# A minibinder for an ankyrin repeat-containing protein

Our target is an ankyrin repeat-containing protein from Malvoideae.

Target sequence: MDERLRTAARAGNVSDVYTLIQRDGNALRCFEEVVFIETPLHVAAEEGCIGFAMEMMNLKPSFARKLNQQGLSPIHIAVKRGHKEMVLRFLEIDKDLARVKGKKGKTPLHFLSKAGNPDGLVDRFLEVCPECIRNVTTTNRTALHIAAERNRLDVSKF

Starting binder sequence: SDPKLDRLIAQLKEDSRAFGPDLKVVDELRQLLDEGRRIAREKGYVEDFKEFLRLTIEGLEQMKVAKSKKPYVETAIAILEYLLNQ

Backbone model:
């Protein structure tokens, strides 16, 4: 990624992105051609820069489904980092982001179960995507399996 | 309210004491089950919820676990089978 785009995304500096686009009309187009790539939307999701993320969603909605090299979409990152308001904003714009599958077939609900976030975010995912509860990873694991497996790590110390 | 489910959840918490006091996991499992069932009934996705129960039971039955963890897994399966037969 162009370091100027990364810096703008970390700082939440929307005006710098527009400046870069004015100078190079292809500044954002190159991301669409690569399957596994970190986009400015991924960086904003990592940092929790809601305003920048929402503007990037407006400019390039397709970035919301791009997977980075760890197999994570921006909504997976926002769930993993605990950026609850950003997750809710993503689902308001595009409810089908609840269905995005990352590496090993993991949905955002699988990551939410692993992170152990009890603040009602599970309810919002299930309201948007009731059928997502039955989603399984490539190893046939539901969100409940993942939640239960966290307890297994504690037992391995006996 | 469901007294039989409450008793099974209480048993699950007792079973988890063998691993140390990680009751947060049991509370999170209960929340997923309660909200999943409620939303499935409200929006007409009961068959998806039942399939979730079947898939989870199948996975738990295939899981190889330490002897101390076996009662916890068996109680978890009992909870899911109870809910599946509702």
């Amino acid at each position: 990624m162009d370091e100027r785009l990364r810096t703008a995304a970390r700082a939440g500096n929307v005006s710098d992105v527009y400046t870069l686009i004015q100078r190079d009309g292809n500044a954002l187009r190159c991301f669409e051609e690569v399957v596994f790539i970190e986009t400015p939307l991924h960086v904003a999701a990592e940092e929790g820069c809601i305003g920048f993320a929402m503007e990037m969603m407006n400019l390039k909605p397709s970035f919301a489904r791009k997977l980075n090299q760890q197999g994570l979409s921006p909504i997976h990152i926002a769930v993993k980092r605990g950026h609850k308001e950003m997750v809710l904003r993503f689902l308001e714009i595009d409810k089908d982001l609840a269905r995005v599958k990352g590496k090993k077939g993991k949905t955002p609900l699988h990551f939410l179960s692993k992170a152990g976030n009890p603040d009602g975010l599970v309810d919002r995912f299930l309201e948007v995507c009731p059928e997502c509860i039955r989603n399984v990873t490539t190893t046939n694991r539901t969100a409940l399996h993942i939640a239960a497996e966290r307890n297994r790590l504690d037992v391995s110390k006996f | 309210s469901d007294p039989k489910l409450d008793r099974l959840i209480a048993q699950l918490k007792e079973d988890s004491r063998a691993f140390g006091p990680d009751l947060k996991v049991v509370d999170e499992l209960r929340q997923l089950l309660d909200e999943g069932r409620r939303i499935a009934r409200e929006k007409g996705y009961v068959e998806d919820f039942k399939e979730f129960l079947r898939l989870t039971i199948e996975g738990l039955e295939q899981m190889k676990v330490a002897k101390s963890k076996k009662p916890y897994v068996e109680t978890a399966i009992a909870i899911l089978e109870y809910l599946l037969n509702q």

Every structure and outcome here is a computed prediction, plausible but untested by experiment.

## The binder's middle helices and the loop beyond them

We begin with two swaps in the binder's helix 3, Y45K and D48E. In this variant, predicted binding is weaker than in the starting design. Originally, Tyr45 rests against the target's Pro130 and Glu131, and Asp48 against its Glu131 and Arg134. After the swaps, the binder cannot be placed reliably. Losing an aromatic ring against proline may be the cost, but we can't separate the two changes. The starting design remains the parent, the best design so far, on which each step builds.

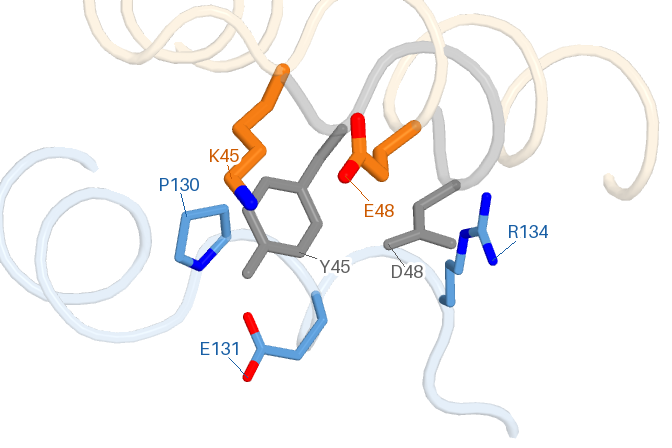
Y45K and D48E, with old side chains in gray, new ones in orange, and the target's Pro130, Glu131 and Arg134 in blue. These views use one predicted model apiece and draw its polar contacts as dashes; some don't hold up in repeat predictions, and the text doesn't count them.

If we introduce M63R in the binder's loop, the predicted verdict is impaired binding. Met63 only grazes the target's Arg141 and Glu149, and the arginine variant has no dependable bound position. With both charges nearby, those light contacts don't explain the loss.

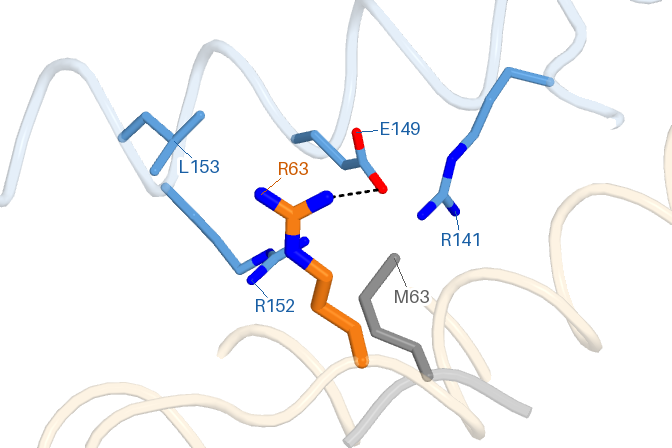
M63R beside the target's Arg141, Glu149, Arg152 and Leu153.

Here's the takeaway for E28A with L32F, both in helix 2: predicted binding deteriorates. In the parent, Glu28 touches the target's Gly116 and forms a salt bridge with its Arg150, while Leu32 lies against its Ala143 and Leu144. How the variant docks is uncertain. The ring may crowd a spot that suits leucine, or alanine may offer too little surface.

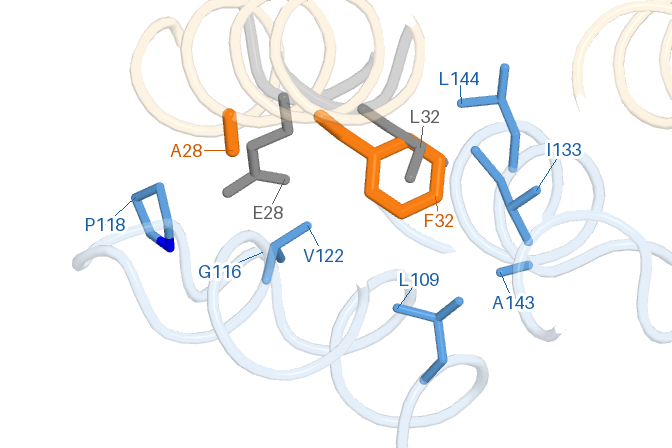
E28A and L32F among target residues including Gly116, Val122, Ala143 and Leu144.

Next comes K64R, in the loop after helix 3; predicted binding is enhanced. Lys64 has no lasting partner, whereas Arg64 makes a backbone-to-backbone hydrogen bond with the target's Val155. Elsewhere, binder Gln31 gains a hydrogen bond to target Asn117, and binder Val73 meets target Leu153. Lysine has the same backbone atoms, so arginine probably helps indirectly, by changing how the loop sits. We carry K64R forward.

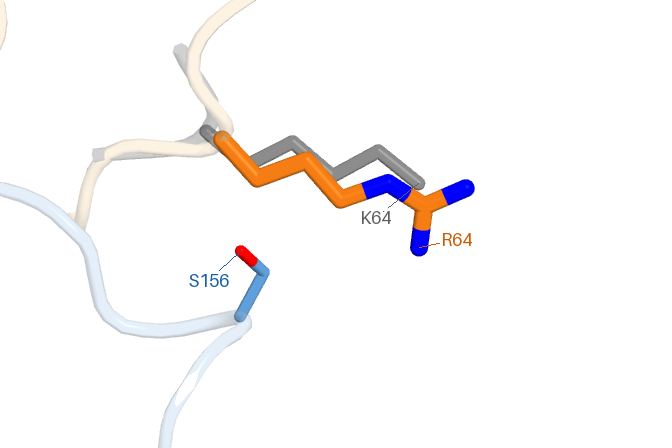
K64R near the target's Ser156.

In the variant with R64L and Y72R, the modelled hold on the target is far weaker than the parent's. The parent has that backbone bond at Arg64, and its Tyr72, in helix 4, hydrogen-bonds to target Asn151 while leaning on target Leu153. The variant yields no trustworthy arrangement. Either swap could unsettle this end of the interface, and we keep neither.

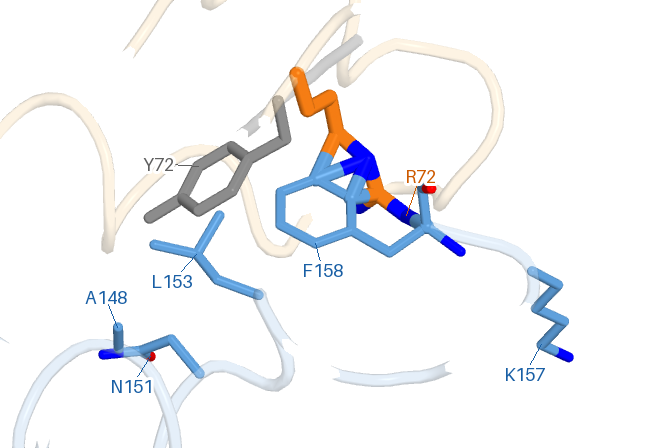
Y72R with the target's Ala148, Asn151, Leu153, Lys157 and Phe158.

If I39F and M63Y go in together, the forecast is severely impaired binding. The parent's Ile39 fits against Asp123, Leu126 and Glu127 on a target helix, and its Met63 now lies along the target's Leu153 and Asp154. We have no reliable view of the new contacts, but bulky, rigid rings may be hard to accommodate at one or both sites.

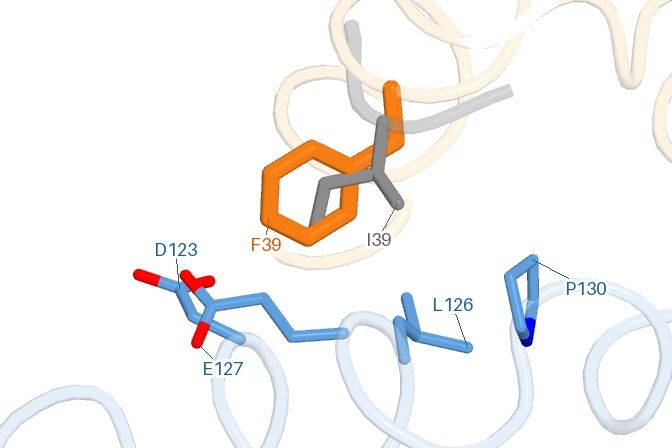
I39F, overlaid on the parent's pose, with the target's Asp123, Leu126, Glu127 and Pro130.

## Around the target's Leu144 and Ile133

For L29F, the takeaway is that computed binding gets worse. The binder's Leu29 sits on a nonpolar patch made of the target's Leu144, Ala147 and Ala148, and with phenylalanine no convincing complex emerges. The ring is suitably hydrophobic, so perhaps its shape is awkward in this particular parent.

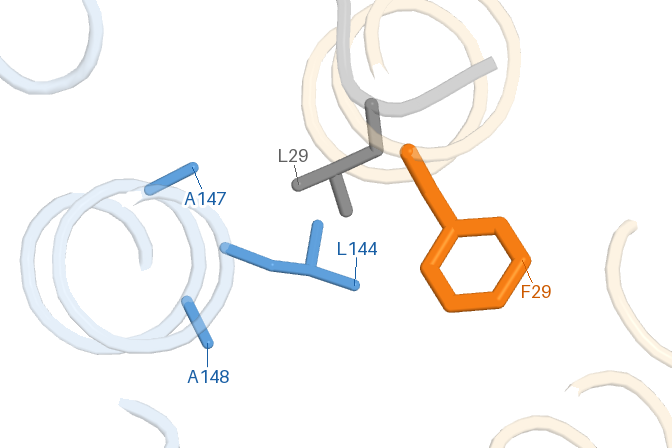
L29F facing the target's Leu144, Ala147 and Ala148.

Now take L29F together with P21G; predicted binding is enhanced. Phe29 keeps leucine's contacts with target Leu144 and Ala148, though not Ala147. In the loop before helix 2, Pro21 has no regular contact, and Gly21 just brushes target Asn151. The binder's Ser16 and Asp22 gain hydrogen bonds to that asparagine, and its Gly59 gains one to target His145. Some contacts go, including the bond from binder Arg64 to target Val155.

Notice that only P21G separates this step from the previous one. Proline restricts a backbone and glycine frees it, so a looser loop may let the binder settle with the ring in place. Both swaps enter the parent.

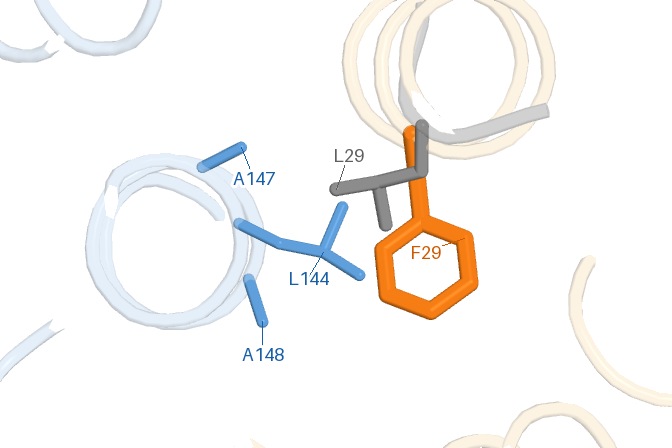
L29F in the variant that also carries P21G, with the target's Leu144, Ala147 and Ala148.

In the Y45F variant, binding is expected to be about as strong as in the parent. Either ring covers the target's Pro130 and Glu131, which suggests that the hydroxyl adds little. Binder Leu55 picks up target Val136, while the hydrogen bonds to target Asn117 disappear. We stay with Tyr45.

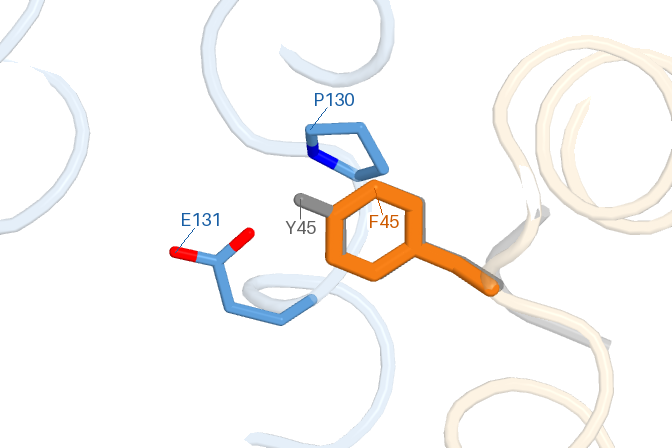
Y45F against the target's Pro130 and Glu131.

If we make R38N and F49M, the predicted verdict is a large loss of binding. The binder's Arg38 scarcely reaches target Asp123, while its Phe49 presses on target Ile133. The variant's placement is unresolved. Trading a broad ring for a flexible chain could weaken the hydrophobic packing, but removing a positive charge near aspartate could matter too.

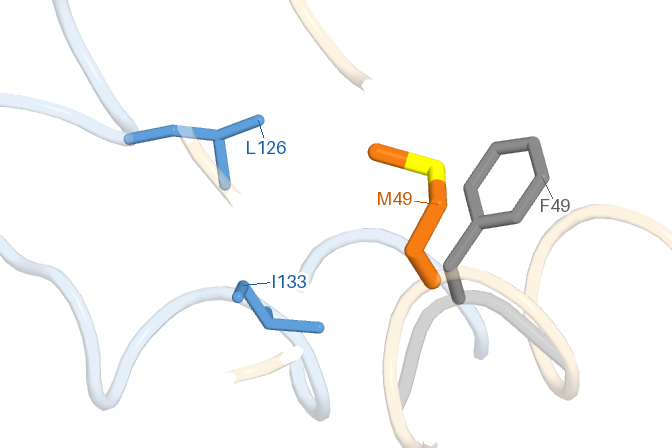
F49M beside the target's Leu126 and Ile133.

## Along the binder's helix 2

Here's the takeaway for V25Q: modelled binding deteriorates sharply. The parent's Val25 nestles against target Asn151, and with glutamine there is no clear docking position. A longer, polar side chain needs both room and hydrogen-bond partners, so this site probably prefers something compact and nonpolar.

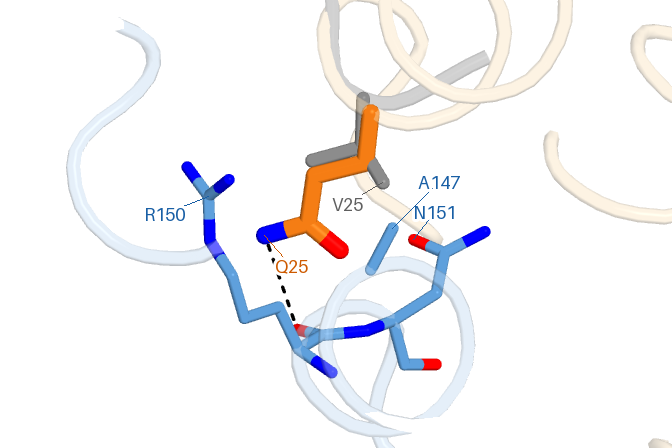
V25Q with the target's Ala147, Arg150 and Asn151.

On to mutant E35K; predicted binding is roughly preserved. Binder Glu35 sits close to the like-charged target Asp123, and Lys35 turns that encounter into a salt bridge. Binder Val73 also regains target Leu153, but the hydrogen bonds to target Asn117 are lost. These changes may cancel, or water may blunt the value of the charge pair. The parent keeps Glu35.

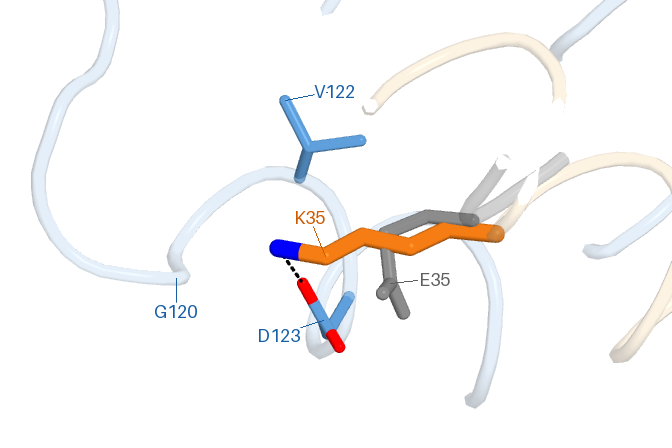
E35K near the target's Gly120, Val122 and Asp123.

In the E28V variant, the predicted bond with the target is far stronger than in the parent. Glu28 touches the target's Gly116, hydrogen-bonds to the backbone of its Asn117 and pairs with its Arg150. Valine gives up those polar links and tucks against the target's Ser113, Gly116 and Ala147. Meanwhile, binder Asp22 takes over the salt bridge to Arg150, and binder Val25 shifts from target Asn151 to Ala147.

The gain comes even though the binder's Ser16 and Gly59 lose their hydrogen bonds and its Lys24 approaches the like-charged Arg150. A likely reading is that this patch of small target residues suits a compact hydrophobic group better than a charge that must shed water. E28V joins the parent.

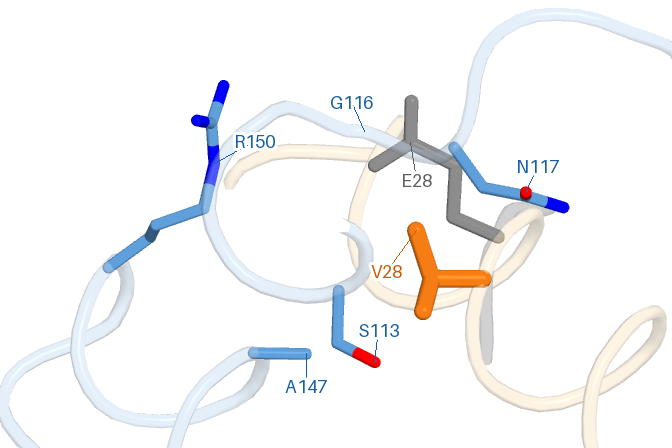
E28V among the target's Ser113, Gly116, Asn117, Ala147 and Arg150.

If Q31K and E35A are introduced, we expect essentially no change in binding. Gln31's hydrogen bond to target Asn117 gives way to Lys31 lying along the target's Pro118 and Val122 and forming a salt bridge with its Asp123. Ala35 only skims Val122 and Asp123, where Glu35 makes fuller contact, and binder Arg38 also pairs with Asp123. Better charge matching may simply offset the lost contacts. Neither swap is kept.

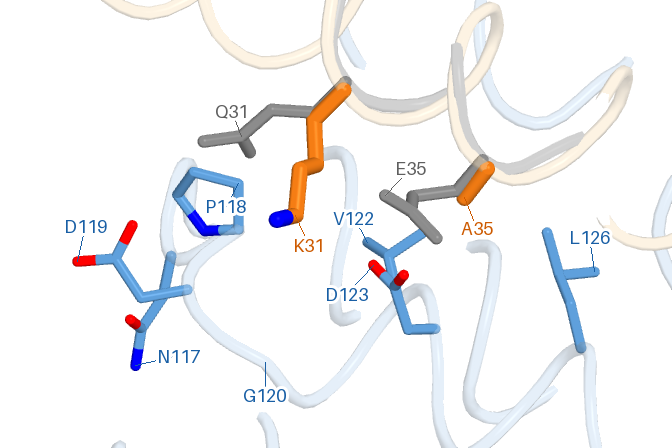
Q31K and E35A with target residues including Asn117, Pro118, Val122, Asp123 and Leu126.

## The loop contact and the hydrophobic center

The takeaway for R64A is that predicted binding falls steeply. In the current parent, Arg64 has backbone hydrogen bonds with the target's Asp154 and, once again, Val155. Ala64 retains only the Val155 link. Binder Gln31 also lets go of target Asn117, while binder Leu55 meets target Thr142. So the Val155 bond seems insufficient by itself. Arginine outperforms both lysine and alanine here, perhaps by positioning the loop, and it stays.

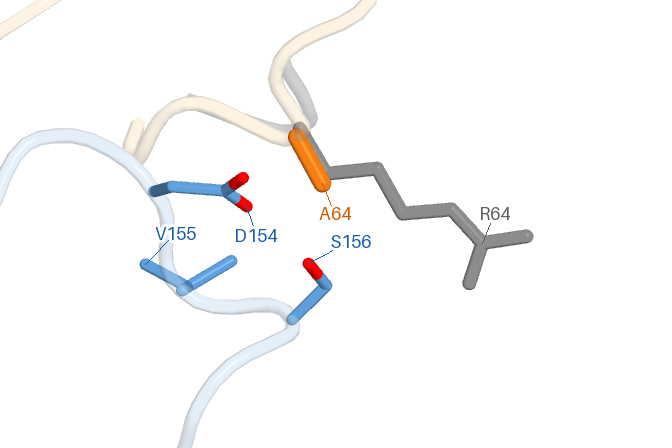
R64A alongside the target's Asp154, Val155 and Ser156.

Consider mutant F29S; computed binding is about the same. Phe29 rests on target Leu144, whereas Ser29 makes only glancing contact with target Leu144 and Ala147. The ring thus appears dispensable in this parent, which fits the idea that P21G drives the gain when paired with L29F. With no improvement, we retain Phe29.

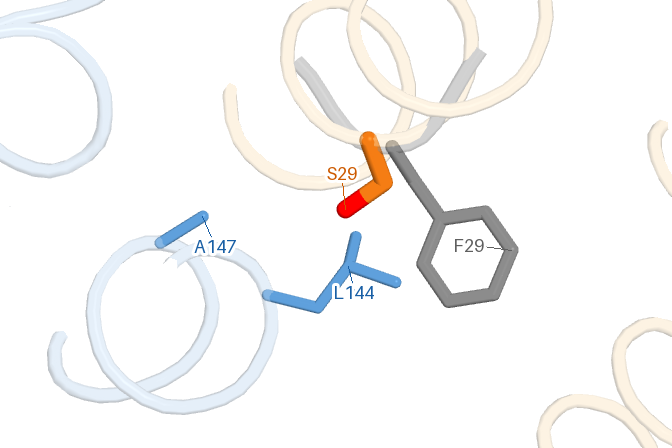
F29S facing the target's Leu144 and Ala147.

In the variant with F52Y and V65L, predicted binding is far weaker than in the parent. The binder's Phe52 is surrounded by the target's Ile133, Arg134, Thr142 and Leu144, while its Val65 hardly meets target Leu153. The variant gives no credible bound structure. Burying a hydroxyl in that snug site is a plausible penalty, although the loop swap may contribute. We leave both behind.

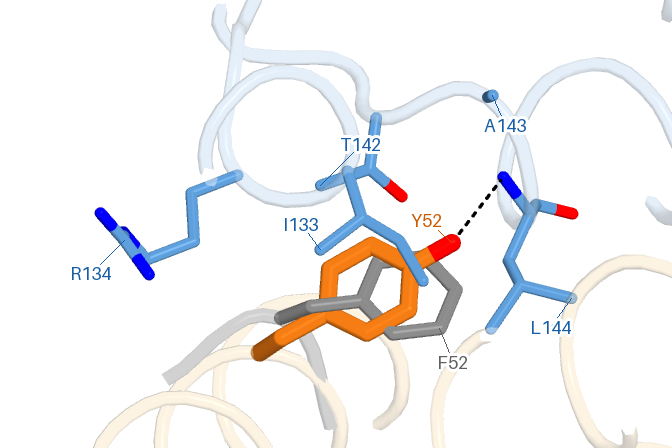
F52Y among the target's Ile133, Arg134, Thr142, Ala143 and Leu144.

## The whole interface

The best design in this series carries P21G, E28V, L29F and K64R. It is predicted to bind far better than the start, and its interface is modelled with confidence.

Its sequence: SDPKLDRLIAQLKEDSRAFGGDLKVVDVFRQLLDEGRRIAREKGYVEDFKEFLRLTIEGLEQMRVAKSKKPYVETAIAILEYLLNQ

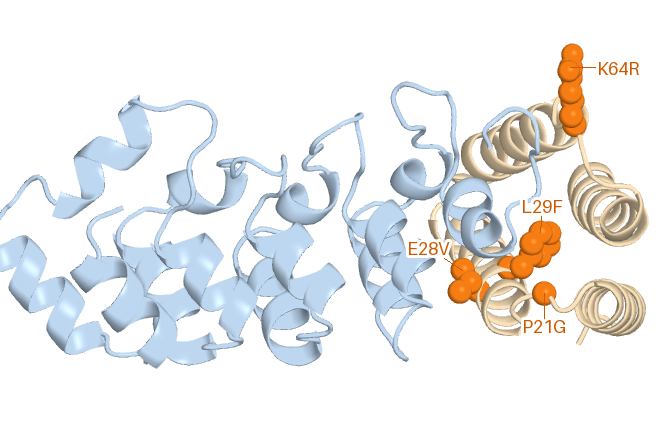
The complete complex, with the target in pale blue, the binder in pale orange, and side chains that differ from the start as orange spheres.

So what does this target want? The predictions favor a hydrophobic center, with binder Leu32, Phe52 and Thr56 gathered around target Leu144, Thr56 also hydrogen-bonding to target Thr142, and binder Ile39 against target Leu126. They favor compact nonpolar side chains at binder positions 25 and 28, with valine the best tried at each. At binder position 45, either tyrosine or phenylalanine serves against target Pro130.

Toward the edge, they favor a flexible Gly21 in the binder, at least alongside Phe29, and an acidic Asp22 opposite target Arg150. They also favor arginine at binder position 64, beside target Asp154 and Val155, with binder Tyr72 reaching target Asn151 and Leu153. Binder position 29 tolerates serine in the best design, and extra salt bridges to target Asp123 bring no clear predicted benefit.

The single swaps to avoid in the binder are glutamine at 25, arginine at 63, alanine at 64, and phenylalanine at 29 while Pro21 remains. More tentatively, because the evidence comes from paired swaps, the predictions argue against new rings at 32, 39 and 63, an added hydroxyl at 52, and removing the rings at 45, 49 and 72.